# Tuning a nanobody against PilZ

The target is the pilus assembly protein PilZ from Gammaproteobacteria.

Target sequence: MVDNDRRVHSRTALSAKVKVVHEQFGEFVFSTRDISDGGVFIVLNDEPFAPQLGDKVTVQVQGLPVPAPTLDMVVVRQTNDGFGLQFDQNDE

Starting nanobody, numbered sequentially along the chain: QVQLQESGGGLVQAGGSLRLSCAASGSSISNYDMGWYRQAPGKLRELVAAILTDGRTYYADSVKGRFTISRDNAKNTVYLQMNSLKAEDTAVYYCNAWNISRRSMGFYWGQGTQVTVSS

Folding the sequences together gives this model.
Amino acid sequence: MVDNDRRVHSRTALSAKVKVVHEQFGEFVFSTRDISDGGVFIVLNDEPFAPQLGDKVTVQVQGLPVPAPTLDMVVVRQTNDGFGLQFDQNDE
Amino acid sequence: QVQLQESGGGLVQAGGSLRLSCAASGSSISNYDMGWYRQAPGKLRELVAAILTDGRTYYADSVKGRFTISRDNAKNTVYLQMNSLKAEDTAVYYCNAWNISRRSMGFYWGQGTQVTVSS
């Protein structure tokens, strides 16, 4: 028996939005489903955004009082609902 | 890993005051920028006030001079003092904590507390 209703509806409505820039596809603002220490899942709703796994993007959380840092991330997962992104593991 | 619990909302007459509290657990708020957002029915969520880890504060123009955000790291709590309340301040108020860096993305919300201002 799986309890899939652990969140109040208002929490879901408060998901962050992120600006994602891909060199080929350009700039988009997506809603997110999950944000965690290692990554973020962006929700795709008809945007013309079709990256390959391994593609690099930049990601910036929106709606903060100062501009968030621009984050270097990599597309690591694709589902019917969108894309999973993880921090780029470059040794800079 | 941070849980936030708002309190202090309620019904108040226009011109009155309320103090909202956001108690944090799971981690120290000293590591997070903190903010209050609000959402009225049928409207987009908007930033009301924020206090950064370095002490800088930010306020929406609509509340500047009437609202004051403060942080008490010893009590692990952030406050929003709301004075001279107006009907347009009626909304659910949400506490938010974030720490976003090039290698981590912390972003947490509380459950919200209702503020209703009657005329």

Every structure and binding outcome here comes from computational prediction, not from measurement.

## 1. Positions 98 and 104

Is a mutant with W to L at position 98 and S to Y at position 104 preferred over the template, our best design so far?

Prediction: No, the template binds better. In the nanobody's CDR3 loop, W98 rests against the target's L64 and P65, while S104 grazes its D37 and F87. The mutant cannot be placed reliably, so its contacts are unknown, and either substitution could be responsible.

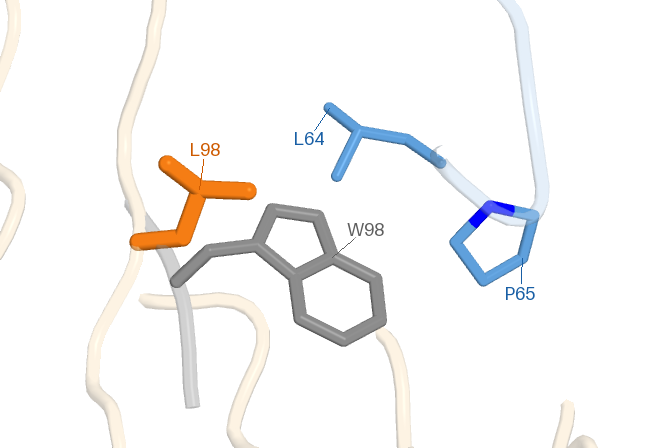
W to L at position 98 beside the target's L64 and P65, with the old side chain gray, the new one orange and target residues blue. In every panel, a dashed line is a polar contact in that particular model; some don't hold up in repeat predictions, and the text doesn't count them.

## 2. Positions 58 and 104

With Y to N at position 58 and S to A at position 104, is binding stronger or weaker?

Prediction: Weaker. The template's Y58, in CDR2, lies against the target's loop residues P65 and V66. Aromatic rings suit proline, and a small polar asparagine may cover it poorly. That is only an inference, since two positions change and no dependable pose emerges.

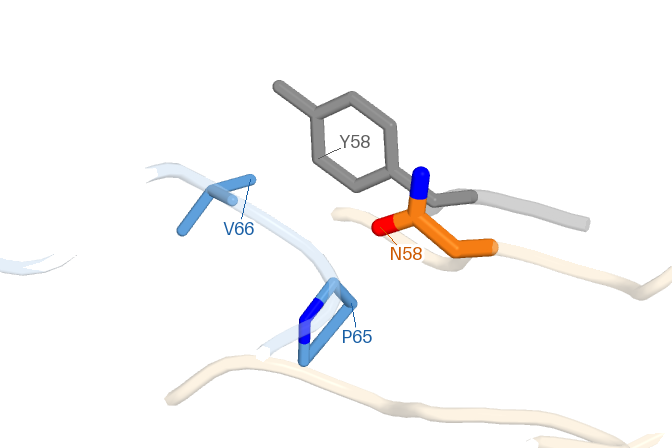
Y to N at position 58, with the target's P65 and V66.

## 3. Position 98

Does W to V at position 98 leave binding intact?

Prediction: Yes, it is essentially unchanged. Valine keeps the contact with the target's L64 but gives up P65, while the nanobody's M105 gains a backbone hydrogen bond with the target's D37. The large ring appears dispensable, but with no net gain, the template keeps W98.

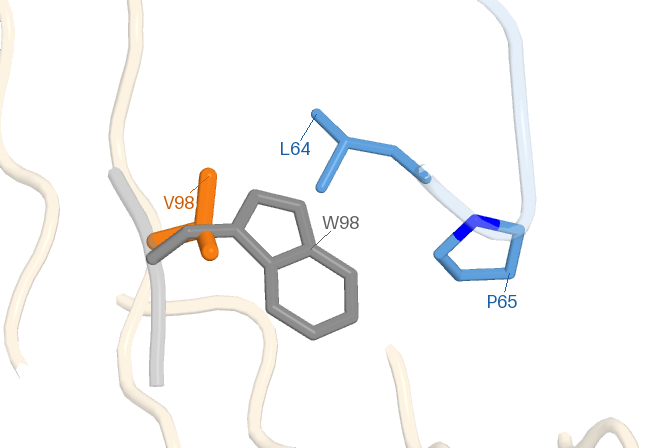
W to V at position 98, with the target's L64 and P65.

## 4. Positions 101 and 107

Does a mutant with S to G at position 101 and F to S at position 107 beat the template?

Prediction: No, the template binds far better. Its F107 presses against the target's A16 and I35, while S101 only skims the target's P69, L71 and F87. The mutant has no reliable pose. Serine removes a hydrophobic ring and glycine may loosen CDR3, so both could contribute.

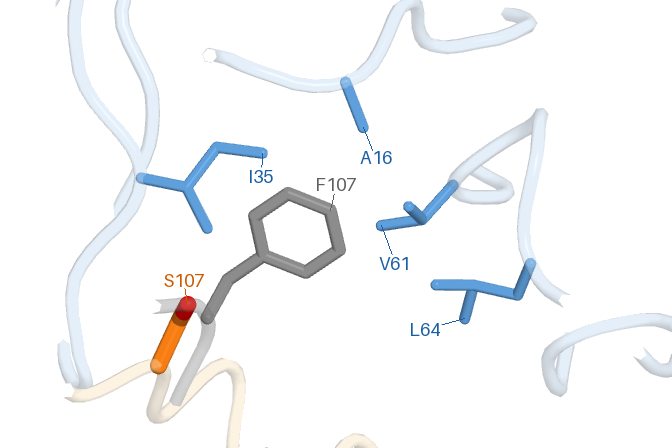
F to S at position 107, with the target's A16, I35, V61 and L64.

## 5. Position 100

Does T in place of I at position 100 make binding stronger or weaker?

Prediction: Much weaker. The template's I100 nestles among the target's V61, P69 and L71, and the mutant cannot be docked with confidence. Threonine is branched like isoleucine, but shorter and polar, which probably suits these hydrophobic neighbors badly. Here the loss belongs to a single substitution.

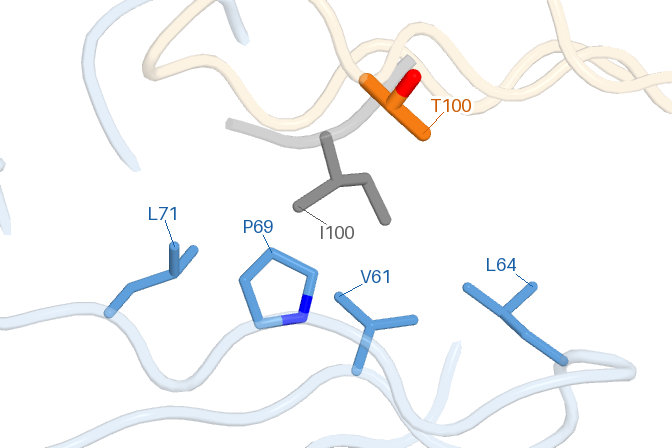
I to T at position 100, laid onto the template's pose, with the target's V61, L64, P69 and L71.

## 6. Positions 105 and 107

Does binding survive M to L at position 105 together with F to Y at position 107?

Prediction: Yes, and it improves. Like methionine, L105 contacts the target's strand residues I35 and F87. It trades the target's V61 for G39 and L71, and forms a backbone-to-backbone hydrogen bond with D37. Y107 keeps the target's A16 and I35 and picks up V61.

Together they seem to cover this hydrophobic surface more fully, though neither can claim the credit alone. Both enter the template.

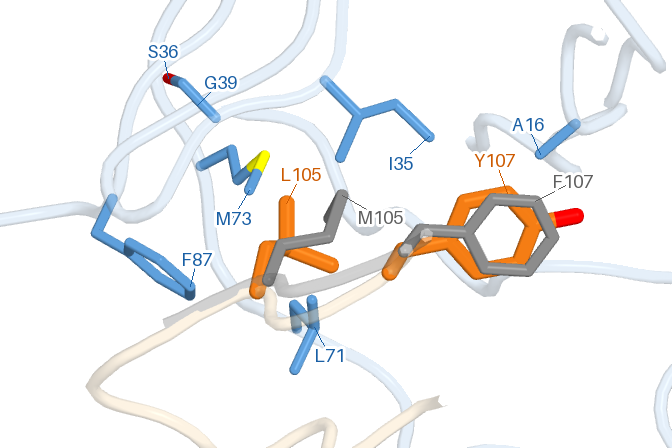
M to L at position 105 and F to Y at position 107, with target residues including A16, I35, G39, L71 and F87.

## 7. Positions 58 and 104

Is a mutant with Y to S at position 58 and S to A at position 104 favored over the template?

Prediction: No, the template binds better. Where Y58 covers the target's P65 and V66, serine only brushes P65. A104 keeps its faint contacts with the target's D37 and F87, and the nanobody's Y107 loses the target's V61. The missing ring is a plausible cause, but mutant 2 also carries A104, so the effects remain entangled.

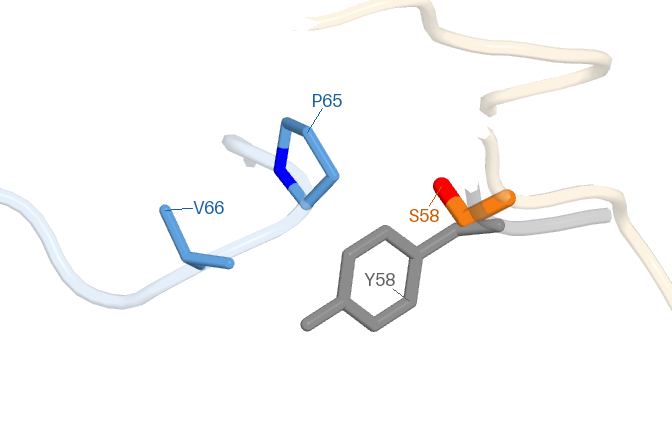
Y to S at position 58, with the target's P65 and V66.

## 8. Positions 52 and 105

Stronger or weaker: what follows from L to I at position 52 and L to P at position 105?

Prediction: Much weaker. The template's L52, in CDR2, only grazes the target's P65 and V66, whereas L105 combines hydrophobic packing with a backbone hydrogen bond to the target's D37. Proline lacks an amide hydrogen and constrains the backbone, making it the likelier culprit, although no trustworthy pose is available to check.

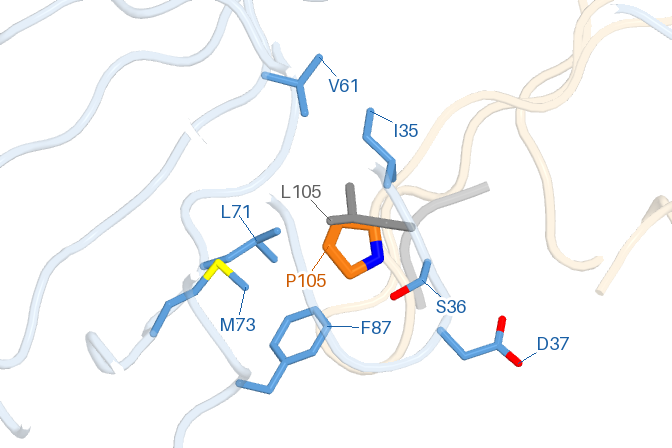
L to P at position 105, with target residues including I35, D37, L71 and F87.

## 9. Positions 101 and 102

Do S to T at position 101 and R to K at position 102 leave binding intact?

Prediction: Yes, and they improve it. Both CDR3 positions lightly touch the target's L71 and F87 before and after. T101 now also skims the target's P69, and K102 its T70. Such faint contacts do not really explain the gain. The template takes both substitutions.

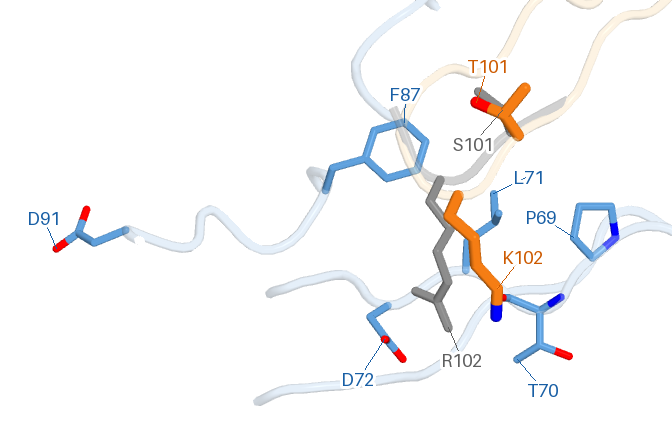
S to T at position 101 and R to K at position 102, with target residues including P69, T70, L71 and F87.

## 10. Positions 96 and 101

Would N to A at position 96 with T to Y at position 101 engage the target better than the template?

Prediction: No, the template binds far better. A96 loses asparagine's light contact with the target's L64, and Y101 still skims the target's P69 and L71 but no longer F87. Elsewhere, the nanobody's R103 gains a hydrogen bond to the target's D88 backbone, L105 reaches the target's V40, and Y107 its L64. The contacts do not account for so large a drop.

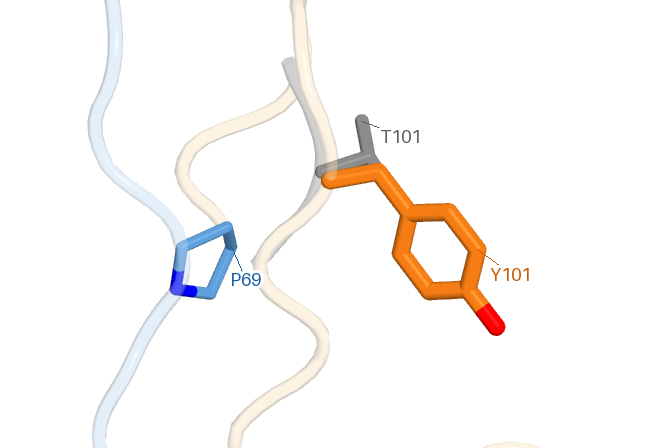
T to Y at position 101, with the target's P69.

## 11. Positions 100 and 105

Is binding stronger or weaker with I to P at position 100 and L to I at position 105?

Prediction: Much weaker. In the template, I100 meets the target's V61, P69 and L71, and L105 meets its I35, G39, L71, M73 and F87. The mutant finds no convincing pose. Both replacements are nonpolar, which suggests that shape or backbone geometry matters at one or both sites.

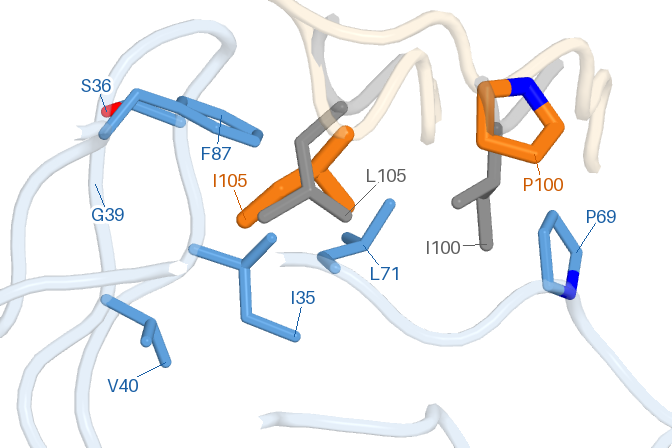
I to P at position 100 and L to I at position 105, with target residues including I35, P69, L71 and F87.

## 12. Positions 105 and 107

Does binding hold up with L to F at position 105 and Y to R at position 107?

Prediction: No, it is severely impaired. The template's L105 and Y107 share the target's I35, with Y107 also covering its A16 and V61. Phenylalanine may crowd the site, and arginine would bring a charge to a nonpolar patch. Without a reliable pose, both ideas remain guesses.

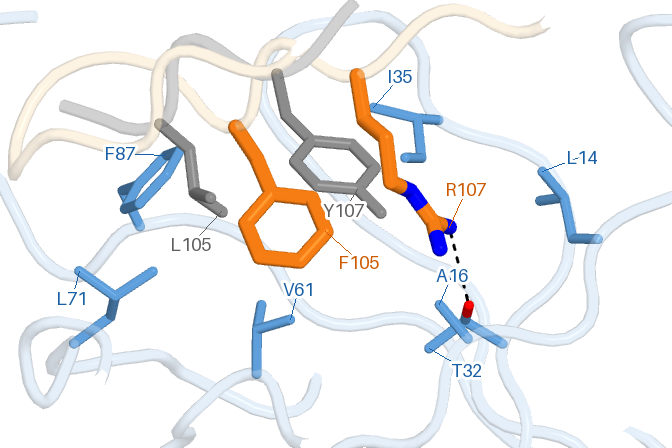
L to F at position 105 and Y to R at position 107, with target residues including A16, I35, V61, L71 and F87.

## 13. Positions 52 and 103

Is a mutant with L to N at position 52 and R to Y at position 103 preferred over the template?

Prediction: No, the template binds far better. N52 lets go of the target's P65 and V66, while Y103 keeps glancing contacts with the target's D37 and F87 and adds D91. The nanobody's Y58 also loses the target's V66, and framework R45 loses a hydrogen bond to the target's S15 backbone. A looser CDR2 grip may be part of the cause.

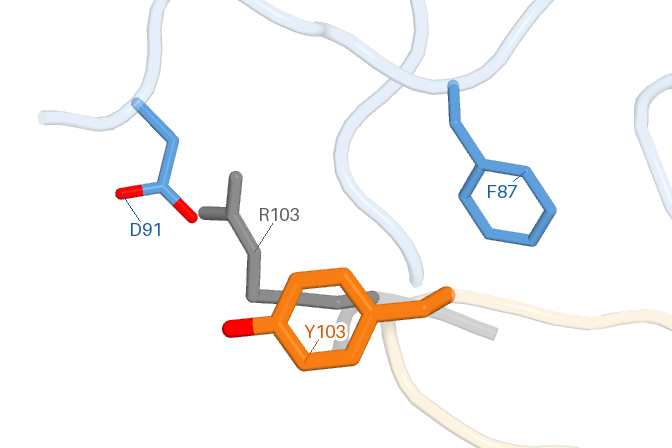
R to Y at position 103, with the target's F87 and D91.

## 14. Positions 100 and 107

Do I to W at position 100 and Y to K at position 107 strengthen or weaken binding?

Prediction: They weaken it greatly. The template's I100 and Y107 both lean on the target's V61, and the mutant cannot be positioned with any certainty. Tryptophan may be too bulky for isoleucine's niche, while lysine replaces a flat ring with a flexible, charged chain.

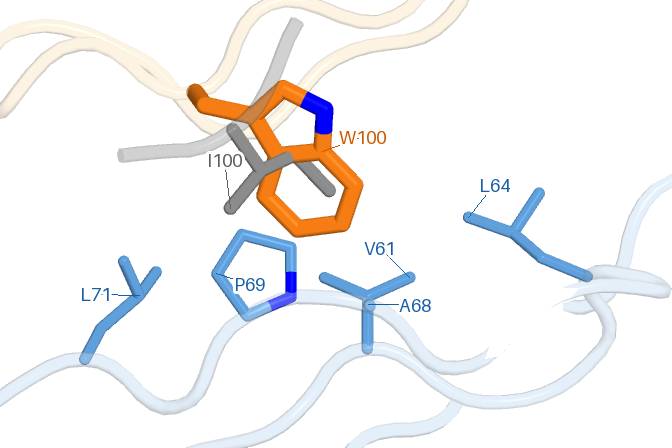
I to W at position 100, with the target's V61, L64, A68, P69 and L71.

## 15. Position 104

Does S to P at position 104 leave binding intact?

Prediction: No, it impairs binding badly. Serine only grazes the target's D37 and F87, and proline still grazes D37, but the pose shifts. The nanobody's I100 loses the target's L71. L105 trades the target's I35 for S36, and its backbone still hydrogen-bonds to D37, though no longer to that residue's backbone. T101 settles against the target's P69. Proline probably reshapes the loop, disturbing the residues that do the gripping.

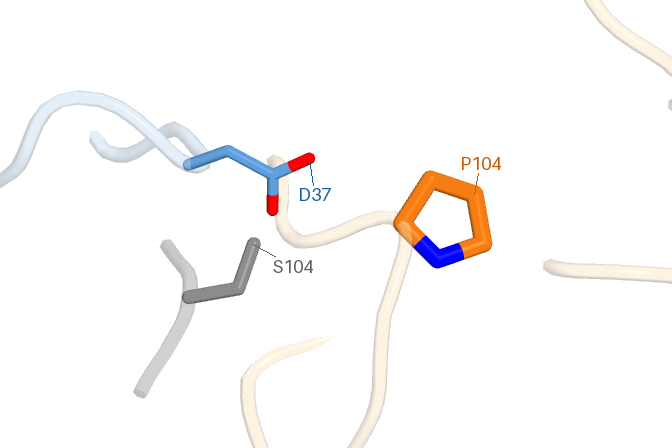
S to P at position 104 beside the target's D37, with the template laid onto the new pose.

## 16. Positions 103 and 107

Does a mutant with R to D at position 103 and Y to Q at position 107 outperform the template?

Prediction: No, the template binds far better. Its R103 sits lightly by the target's D37 and F87, so an aspartate there might be repelled by D37. Glutamine offers little to replace Y107's ring against the target's A16, I35 and V61. The mutant's pose is too uncertain to test either explanation.

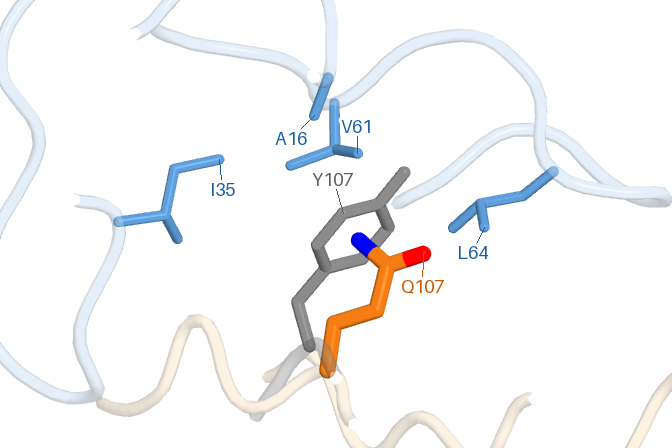
Y to Q at position 107, with the target's A16, I35, V61 and L64.

## 17. Positions 100 and 107

With I to T at position 100 and Y to H at position 107, is binding stronger or weaker?

Prediction: Much weaker. Both substitutions put more polar side chains where the template contacts the target's V61 and its hydrophobic neighbors, and no credible pose results. T100 is already very damaging alone in mutant 5, so this says little about histidine.

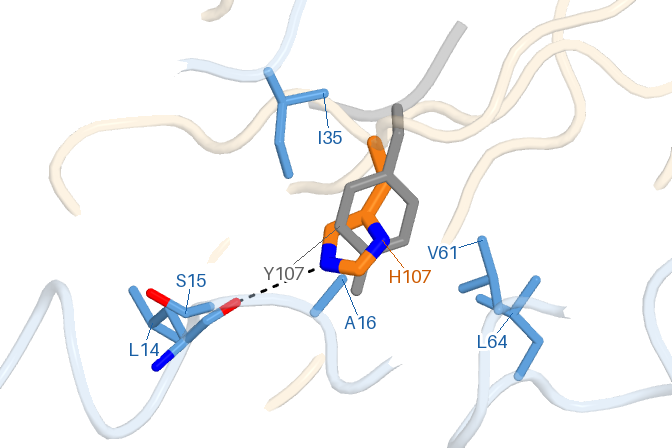
Y to H at position 107, with target residues including A16, I35, V61 and L64.

## 18. Positions 103 and 105

Is binding preserved with R to Y at position 103 and L to Y at position 105?

Prediction: No, it suffers greatly. Y105 keeps the target's I35, L71 and F87 and the backbone bond with D37, but swaps G39 and M73 for V40 and V61. The nanobody's Y107 loses V61, perhaps displaced by the new ring. Y103 leaves the target's D37 and skims its F87 and E92. Since mutant 13 also carries Y103, that substitution may share the blame.

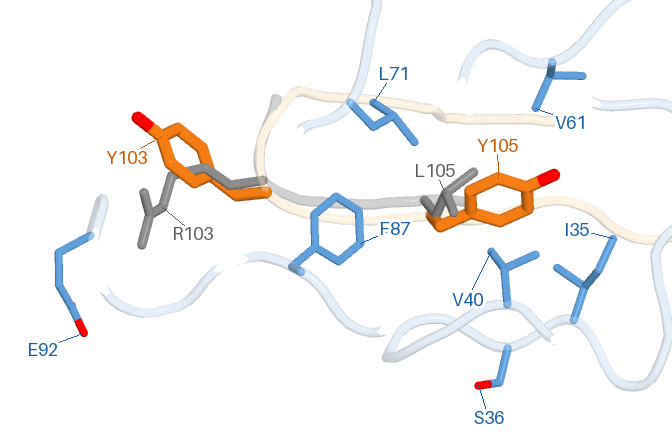
R to Y at position 103 and L to Y at position 105, with target residues including I35, V40, V61, F87 and E92.

## 19. Position 96

Is a mutant with N to L at position 96 preferred over the template?

Prediction: Yes, it binds better. At the base of CDR3, both asparagine and leucine only brush the target's L64, so the contacts do not explain the gain. A nonpolar residue of similar size may sit more comfortably beside that leucine. L96 joins the template.

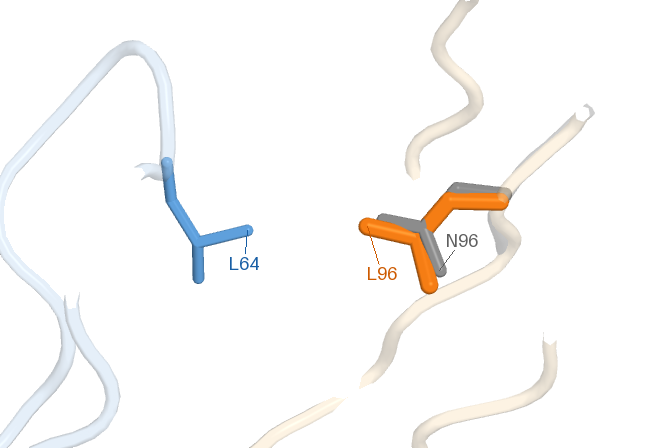
N to L at position 96, with the target's L64.

## The resulting nanobody

Mutant 19 is the best design overall, carrying L96, T101, K102, L105 and Y107. It is predicted to bind far better than the starting nanobody, and its interface is modelled with confidence.

Final sequence: QVQLQESGGGLVQAGGSLRLSCAASGSSISNYDMGWYRQAPGKLRELVAAILTDGRTYYADSVKGRFTISRDNAKNTVYLQMNSLKAEDTAVYYCLAWNITKRSLGYYWGQGTQVTVSS

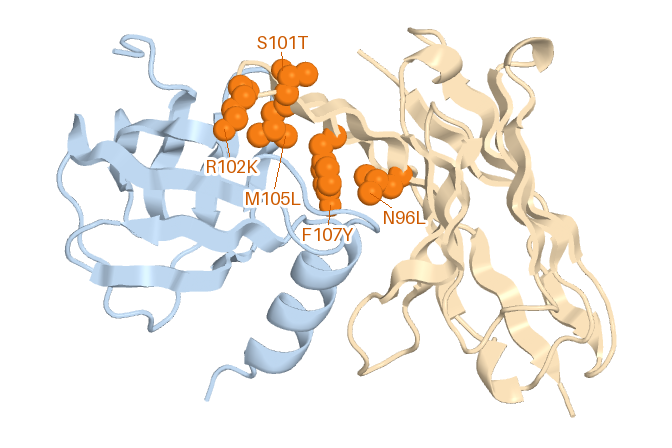
The whole final complex, with the target pale blue, the nanobody pale orange and the side chains that differ from the start as orange spheres.

## What PilZ wants from a binder

The predictions favor a hydrophobic CDR3 fitted to the target's strands. That means isoleucine at position 100 against the target's V61, P69 and L71, leucine at 105 against its I35, L71 and F87, and tyrosine at 107 against its A16, I35 and V61. The backbone at 105 also hydrogen-bonds with the target's D37. Nearby, leucine is favored at 96, as is the pair T101 and K102.

The target's L64 to V66 loop is met by nonpolar and aromatic side chains: the nanobody's L47, A50, L52, Y58 and W98, with valine about as good at 98. In the framework, Y94 and W109 rest against the target's L14, Y37 hydrogen-bonds to its G63 backbone, and R45 to the backbone of its A13 and S15.

The clearest things to avoid are threonine at 100 and proline at 104, each predicted to be very costly alone. On the less certain evidence of paired substitutions, the predictions also disfavor small polar residues at 52 and 58, proline or tryptophan at 100, proline, isoleucine or aromatic rings at 105, and charged or smaller polar residues at 107.